An arginine on a strand of the target, a DUF1330 domain-containing protein from Hyphomicrobiales, stands out in a largely helical binding site: the starting antibody Fv meets it with both an aspartate and an aromatic ring. All structures and outcomes described here are computed, not measured.

Target sequence: MPAYVVIEVEVTEPAAYEEYRSQVPATIQKHGGKPLARGFTERLEGDTPFDRMSVIEFPDAETARTWFGSDEVRILNAMRQKSARSSAKLIVPS

Starting Fv: VH: QVQLQQSGAELVKPGASVKLSCKASGYTFTSYYIYWVKQRPGQGLEWIGEIYTLFGYSNFNEKFKSKATLTVDKSSSTAYMQLSSLTSEDSAVYYCTRGPAFAYWGQGTLVTVSA VL: DIQMTQSPASLSVSVGETVTITCRASENIFDDVAWYQQKQGKSPQLLVYAGSNLADGVPSRFSGSGSGTQYSLKINSLQSEDFGSYYCQHLLQPPWTFGGGTKLEIK

Structure prediction before any mutation:
């Protein structure tokens, strides 16, 4: 059952954020993940600060958790958090 | 100033191996991947592979997986690519590069494979 | 693997003209495209990243655009130093595939 990681950001340090963003796709593929959607968001409703979103598909929730918690990704996630306000959520299959 | 200084040109015989170097300066070496790119004379660019310098994890273009080996020496901030079982198809300029978006390039190393 | 089909392969133009080079990705790459200039005997140099962002020091006569699978590099009012080869590359996921290149020659 596929699982999905949703990452939302508001970039505060654009150059530093690009350093994170350019390095993370290799880690996604290494764990069998695939980007489904990414881009700037149009606000249809609500009042959140985030203006960019990524949706990443993984083969299952365990794989997504392993990816997110890996040594390499933990370092990259720290880069993201220093250069953007962000949230990361896992959609678990029902 | 980010700089990637590559080793000098190599003239090698078929069947041999060669080890190319890429010395980085001007940034924290262990915070970034080093990528390697091949360009045959008068032709386009091919991504060979990459190495995450902190942990030594490598990813390869499947085409080069049995041809190239990537290593690093963190103490000298130097990345290496070894090419094995050389043939005339391996004659090319080889670049090392660093992100984001392959923004920083070494000057290239010419490898010539001739009998 | 995502393929990048770049066109034209070569182009003969005069200084002052406007040039458009295109790349088609075999699938959606979500604007994750870079453009490079390579002059004879030199390393490639990044011009544009993430679709439309100019790299530091790149003249404003260069611009990137596109979405989905279709992307373009435009050079307005071409200068003599702009002749050389141009490459697109997607950066969505490995393998990091380049387009076949466009050689821009003086007419």
């Amino acid at each position: 059952m596929p699982a999905y990681v949703v990452i939302e950001v508001e970039v505060t340090e654009p150059a530093a954020y690009e350093e994170y963003r350019s390095q993370v796709p290799a880690t996604i593929q290494k764990h069998g993940g695939k980007p489904l959607a990414r881009g700037f968001t149009e606000r249809l409703e609500g009042d959140t600060p985030f203006d960019r979103m990524s949706v990443i598909e993984f083969p299952d929730a365990e794989t997504a958790r392993t990816w997110f918690g890996s040594d390499e990704v933990r370092i990259l996630n720290a880069m993201r958090q220093k250069s953007a306000r962000s949230s990361a959520k896992l959609i678990v299959p029902s | 100033q980010v700089q990637l200084q590559q080793s000098g040109a190599e003239l090698v015989k078929p069947g041999a191996s060669v080890k190319l170097s890429c010395k980085a300066s001007g940034y924290t070496f262990t915070s970034y991947y080093i990528y390697w790119v091949k360009q045959r004379p008068g032709q386009g660019l091919e991504w060979i592979g990459e190495i995450y310098t902190l942990f030594g994890y490598s990813n390869f273009n499947e085409k080069f997986k049995s041809k190239a080996t990537l290593t690093v020496d963190k103490s000298s901030s130097t990345a290496y690519m070894q090419l094995s079982s050389l043939t005339s198809e391996d004659s090319a300029v080889y670049y090392c590069t660093r992100g984001p978006a392959f923004a920083y390039w070494g000057q290239g190393t010419l490898v010539t494979v001739s009998a | 693997d995502i393929q990048m089909t770049q066109s034209p392969a070569s182009l003969s133009v005069s200084v002052g003209e406007t040039v458009t080079i295109t790349c088609r990705a075999s699938e959606n790459i979500f604007d994750d495209v870079a453009w490079y200039q390579q002059k004879q005997g030199k390393s490639p140099q990044l011009l544009v990243y993430a679709g439309s962002n100019l790299a530091d020091g790149v003249p404003s006569r260069f611009s990137g655009s596109g979405s989905g699978t279709q992307y373009s590099l435009k050079i307005n009012s071409l200068q003599s130093e702009d002749f050389g080869s141009y490459y697109c590359q997607h950066l969505l996921q490995p393998p990091w595939t380049f387009g076949g290149g466009t050689k821009l020659e003086i007419k």

Binder residues are marked HC (heavy chain) or LC (light chain) and numbered sequentially along each chain. The arginine, target R38, lies against LC F30, while LC D32 forms salt bridges with it and with target R21. On the helices, LC P94 contacts target A26 and Q29, HC P100 contacts target E18 and E19, and the CDR-H2 aromatics gather around target E72. Each step modifies the best design so far, called the reference.

## Step 1: HC position 29

The HC F29->S variant shows better predicted binding and becomes the reference. The CDR-H1 phenylalanine has no steady target contact, and serine only grazes target M79. Elsewhere, HC L54 gains packing on target I75, and an HC R98 salt bridge replaces the contacts of HC Y32 with target E19. The benefit may therefore be indirect, through a resettling of the loops.

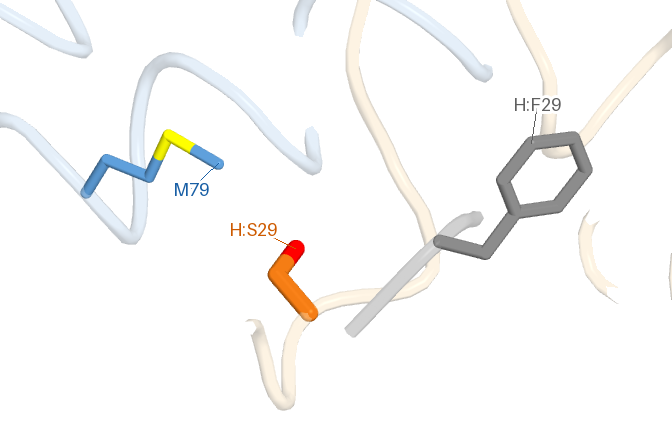
HC F29->S near target M79, with the old binder laid onto the new pose, the old side chain gray, the new one orange and the target blue. These views use one predicted model apiece and draw its polar contacts as dashes; the text goes by what most predictions agree on, which may be fewer bonds.

## Step 2: HC position 57

Against the target, the HC Y57->K variant is predicted to perform worse than the reference. The CDR-H2 tyrosine lightly touches target K30, D71 and E72. Lysine reaches only target K30, so it probably trades the ring's coverage for a like-charged neighbour.

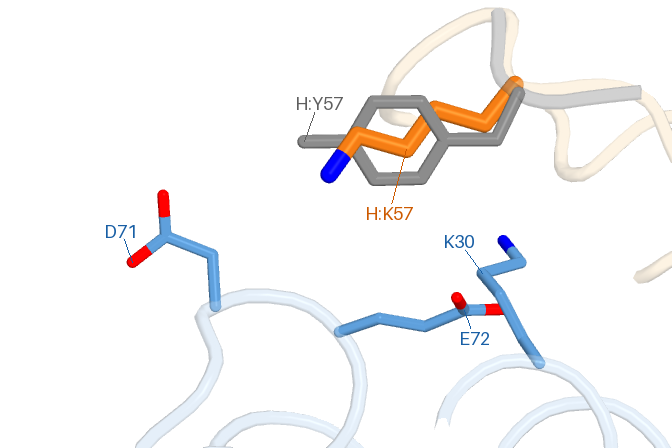
HC Y57->K with target K30, D71 and E72.

## Step 3: LC position 94

The replacement is LC P94->H, and predicted affinity worsens. Histidine keeps the packing on target A26 and Q29 and the backbone hydrogen bond to the latter. LC F30 gains contact with target P35, while HC L54 loses its packing on target I75. The local contacts do not explain the decline, although proline's rigidity may help shape CDR-L3.

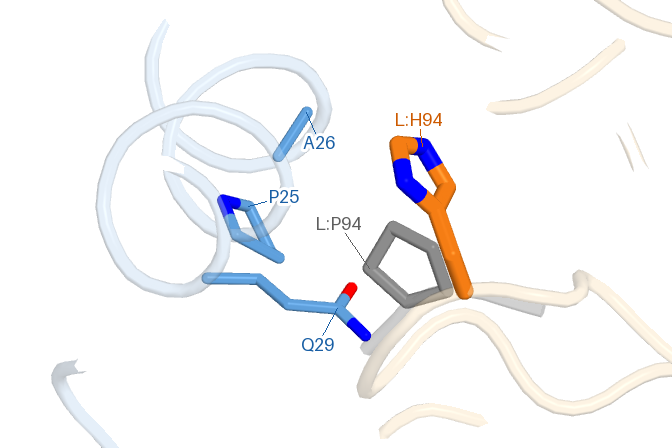
LC P94->H with target P25, A26 and Q29.

## Step 4: LC positions 30 and 92

LC F30->Y and LC L92->I together are expected to lower affinity sharply. Tyrosine still lies against target A37 and R38 and adds a hydrogen bond to the target L36 backbone. Isoleucine, like leucine, contacts target P35. These contacts leave the loss unexplained, and neither replacement can be singled out.

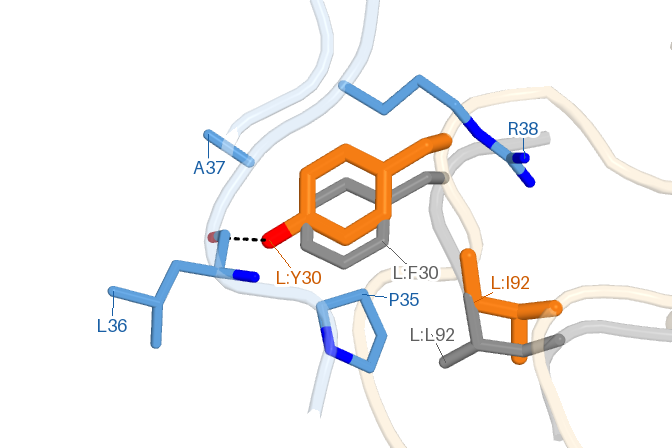
LC F30->Y and LC L92->I with target P35, L36, A37 and R38.

## Step 5: HC position 54

With HC L54->N, modelled affinity falls. Leucine packs against target I75, whereas asparagine hardly reaches it. A polar amide is presumably a poorer partner for this aliphatic side chain.

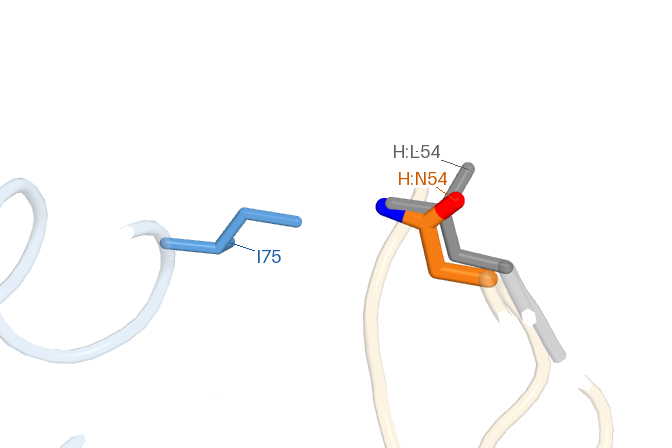
HC L54->N with target I75.

## Step 6: LC position 91

The LC L91->P variant shows far poorer predicted binding. Both residues merely brush target P25, so contacts offer no explanation. Proline restricts the backbone and removes an amide hydrogen, which may distort CDR-L3.

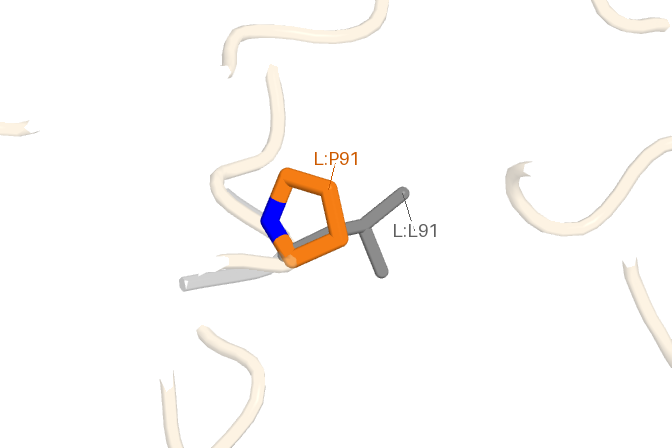
LC L91->P, with no target residue close enough to be drawn.

## Step 7: LC positions 30 and 50

The variant carrying LC F30->W and LC A50->P is predicted to perform worse than the reference. Tryptophan retains the packing on target A37 and R38. Proline grazes target E18 and R21, where alanine grazes only the latter, and HC Y33 gains packing on target E72. Ring bulk or strain in CDR-L2 could be responsible, but the two are not separated.

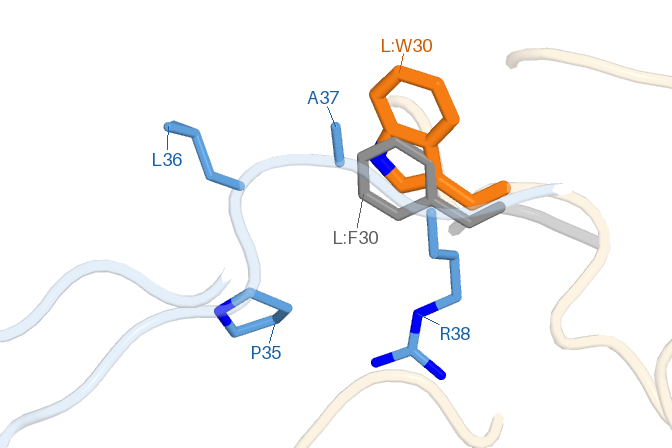
LC F30->W with target P35, L36, A37 and R38.

## Step 8: LC position 92

The replacement is LC L92->E, and predicted affinity worsens greatly. Glutamate gives up leucine's packing on target P35 for a salt bridge with target R38. Other LC residues gain contacts with target A15 and R21, and HC L54 loses its packing on target I75. A second acid at an arginine already paired with LC D32 seems poor compensation for the lost nonpolar contact.

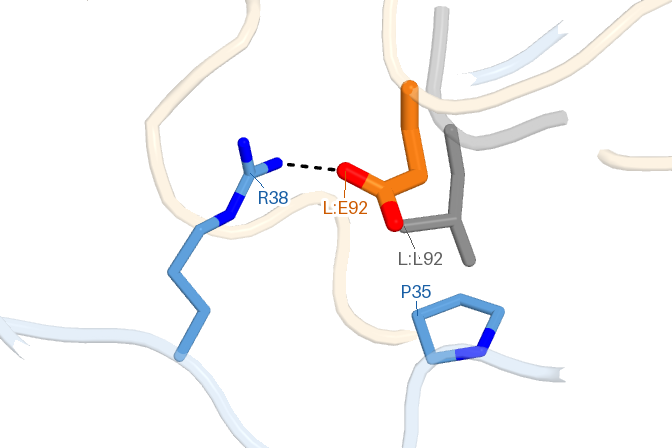
LC L92->E with target P35 and R38.

## Step 9: HC position 55 and LC position 94

HC F55->K and LC P94->W are jointly expected to lower affinity severely. In the reference, the phenylalanine rests on target D71 and E72, and the proline on target A26 and Q29. The variant cannot be placed reliably, so its contacts, and each replacement's share of the loss, are unknown.

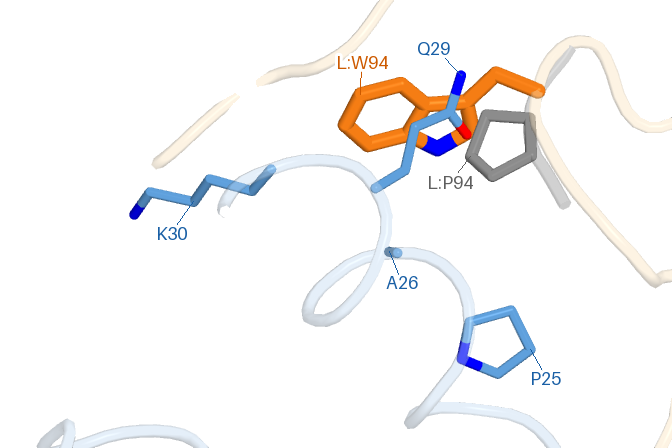
LC P94->W with target P25, A26, Q29 and K30.

## Step 10: HC positions 55 and 57

With HC F55->L and HC Y57->R, computed affinity falls. Leucine preserves the packing on target D71 and E72, but arginine loses tyrosine's light contact with both and grazes only target K30. The resemblance to step 2 suggests that a positive charge is unwelcome here, though the leucine may contribute.

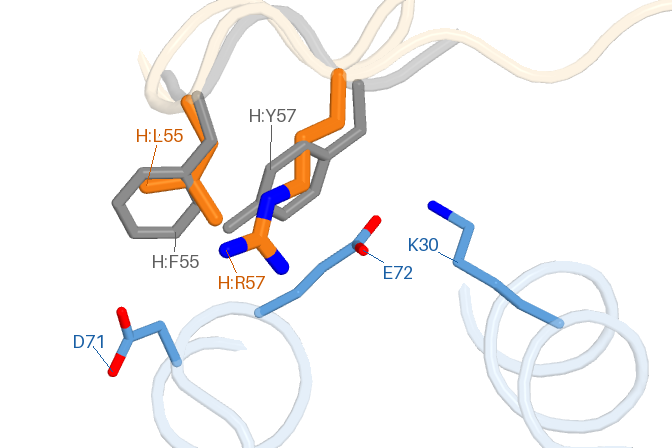
HC F55->L and HC Y57->R with target K30, D71 and E72.

## Step 11: HC position 55 and LC position 30

The variant combining HC F55->Y and LC F30->Y shows much poorer predicted binding. HC Y55 stays on target D71 but shifts from target E72 to I75. LC Y30 again keeps its packing and hydrogen-bonds to the target L36 backbone. Its presence in two large losses hints at a cost of burying the hydroxyl, but neither variant isolates it.

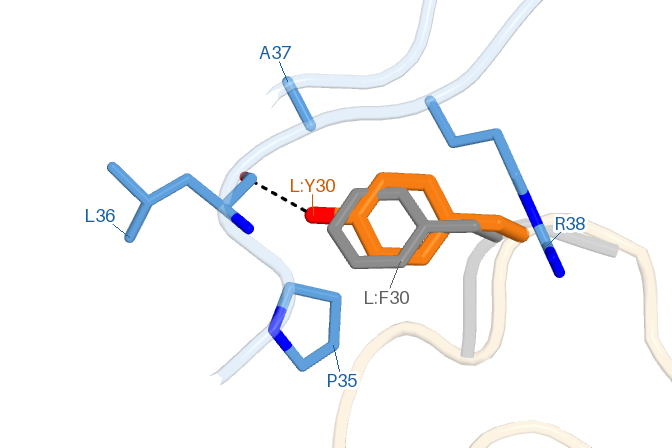
LC F30->Y with target P35, L36, A37 and R38.

## Step 12: HC position 33

Against the target, the HC Y33->D variant is predicted to perform on par with the reference, which is retained. Tyrosine packs against target Q23 and hydrogen-bonds to target E72, while aspartate only skims target S22 and Q23. HC Y52 and LC Y49 also lose packing. A new hydrogen bond from HC S29 to target E19 and a salt bridge from LC E27 to target K34 may compensate.

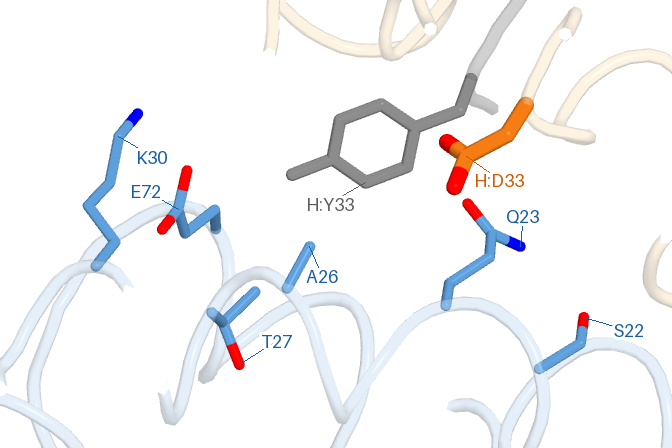
HC Y33->D with target S22, Q23, A26, T27, K30 and E72.

## Step 13: HC position 32

The replacement is HC Y32->N, and predicted affinity improves, making this variant the reference. Tyrosine's marginal contact with target Q23 gives way to a backbone hydrogen bond. HC T30 also gains one to that glutamine, plus a hydrogen bond to target E19, while the HC L54 packing and HC R98 salt bridge from step 1 disappear. The smaller residue probably lets CDR-H1 settle against the helix.

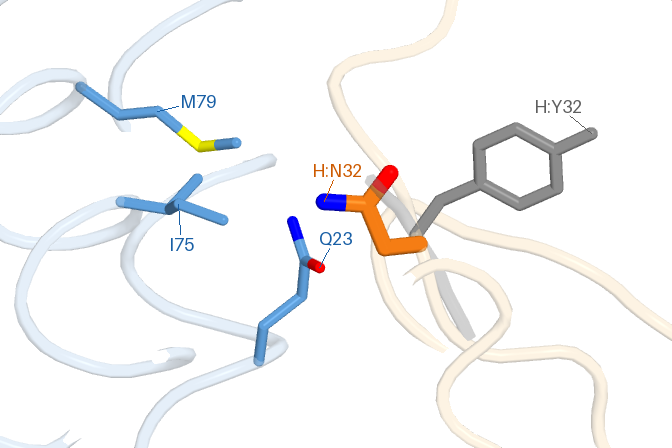
HC Y32->N with target Q23, I75 and M79.

## Step 14: HC position 100

HC P100->D is expected to lower affinity drastically. The CDR-H3 proline sits against target E18 and E19, and no dependable pose emerges with aspartate. Repulsion from the two glutamates is a plausible cause, as is lost loop rigidity.

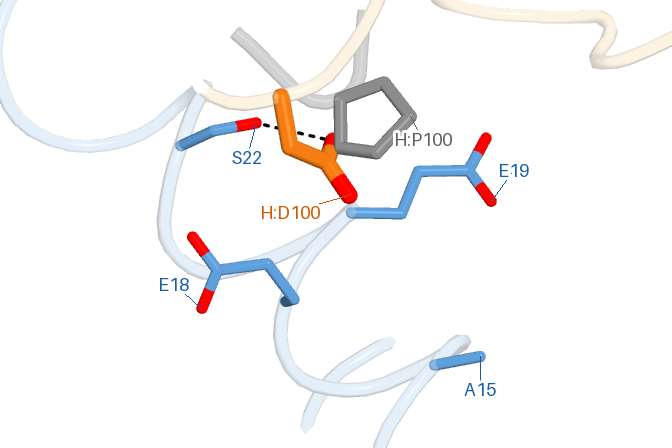
HC P100->D with target A15, E18, E19 and S22.

## Step 15: LC position 30

With LC F30->T, modelled affinity falls steeply. Phenylalanine spans target L36, A37 and R38 in the current reference, but threonine covers only the arginine. LC L92 and LC W96 also lose packing, despite gains at LC L91 and LC P94. The small side chain appears unable to cover the strand as the ring does.

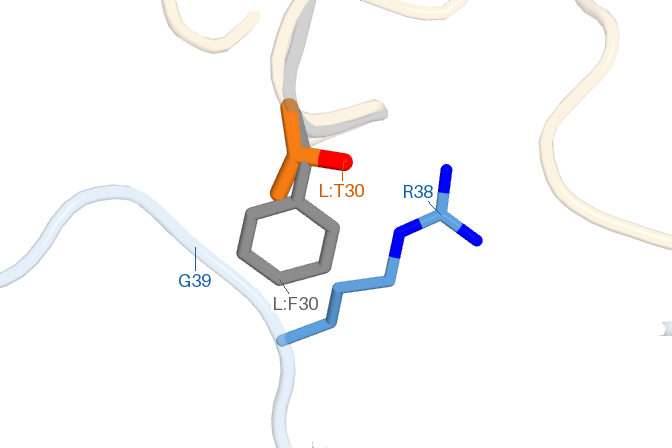
LC F30->T with target R38 and G39, the old binder laid onto the new pose.

## Step 16: HC position 101

The HC A101->T variant shows essentially unchanged predicted binding and is not carried forward. Alanine's backbone hydrogen bond to target S22 gives way to glancing contacts with target E18, R21 and S22, suggesting that this bond is dispensable.

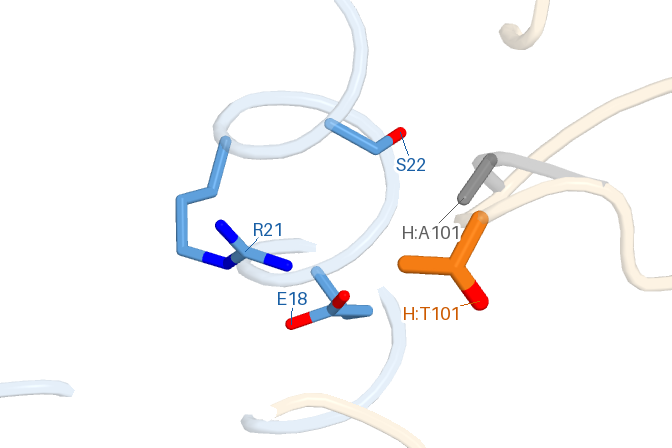
HC A101->T with target E18, R21 and S22.

## Step 17: HC position 33

The HC Y33->R variant is predicted to perform about as well as the reference, which stays. Arginine exchanges tyrosine's packing on target Q23 and A26 for a salt bridge with target E72, and LC W96 loses its packing on target A26. As in step 12, gains and losses seem to balance.

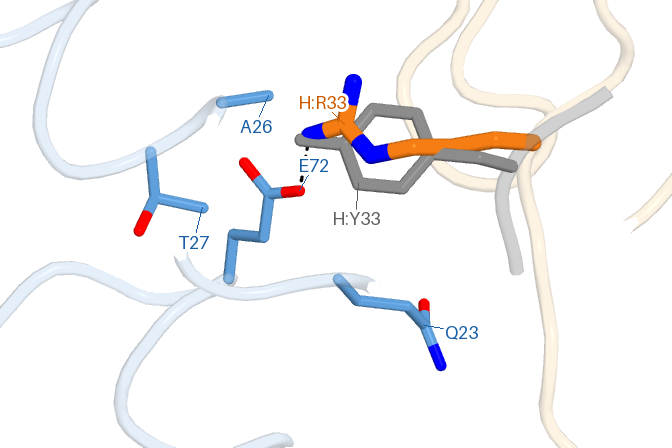
HC Y33->R with target Q23, A26, T27 and E72.

## Step 18: HC position 30 and LC position 96

The replacements are HC T30->K and LC W96->Y; predicted affinity improves, and both are kept. Lysine retains the backbone hydrogen bond to target Q23 and the packing on target M79, but loses the bond to target E19 and approaches the like-charged target K82. Tyrosine only brushes target P25 and A26, where tryptophan packs, and LC P94 gains packing on target P25. The contacts do not readily explain the gain, and neither replacement can be credited alone.

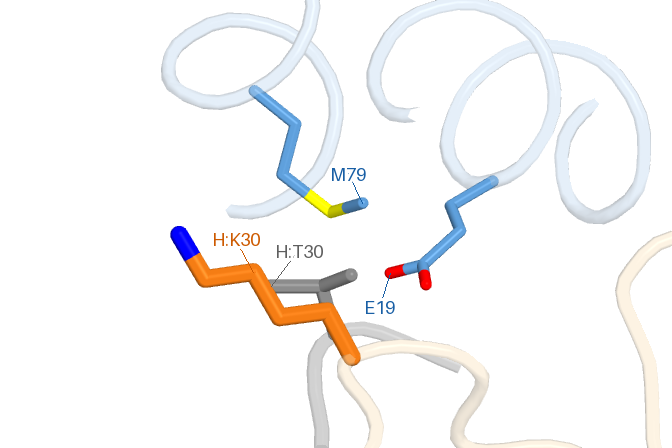
HC T30->K with target E19 and M79.

## The resulting design

The best design overall carries HC F29->S, HC T30->K, HC Y32->N and LC W96->Y. Its interface is modelled with confidence, and it is predicted to bind far better than the starting Fv.

Final Fv: VH: QVQLQQSGAELVKPGASVKLSCKASGYTSKSNYIYWVKQRPGQGLEWIGEIYTLFGYSNFNEKFKSKATLTVDKSSSTAYMQLSSLTSEDSAVYYCTRGPAFAYWGQGTLVTVSA VL: DIQMTQSPASLSVSVGETVTITCRASENIFDDVAWYQQKQGKSPQLLVYAGSNLADGVPSRFSGSGSGTQYSLKINSLQSEDFGSYYCQHLLQPPYTFGGGTKLEIK

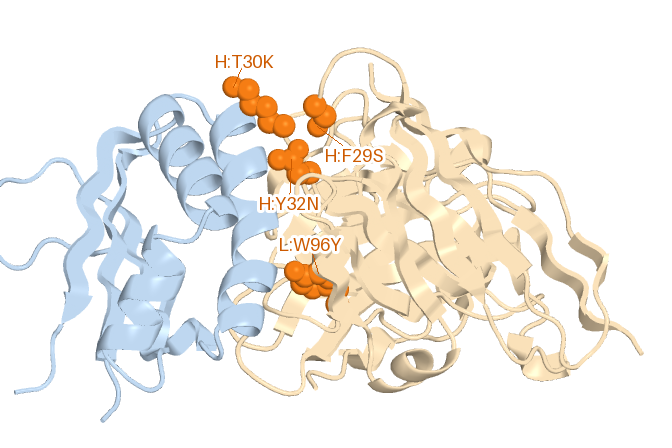
The whole final complex, with the target pale blue, the binder pale orange and the side chains that differ from the start as orange spheres.

Along the target strand, the predictions favor nonpolar cover: phenylalanine at LC 30 across target L36 to R38, and leucine at LC 92 on target P35. LC D32 pairs with target R21 and R38, although no step tests it. On the helices, they favor prolines at LC 94 and HC 100, leucine at HC 54, and the existing aromatics, HC F55 and HC Y57, beside target E72. In CDR-H1 they prefer small polar residues to aromatics at HC 29 and 32, with backbone hydrogen bonds to target Q23. HC 33 and HC 101 tolerate the replacements tried.

The predictions disfavor acids at HC 100 and LC 92, a positive charge at HC 57, threonine at LC 30 and proline at LC 91. An added salt bridge or hydrogen bond does not by itself signal better predicted binding, particularly when it displaces packing on the strand.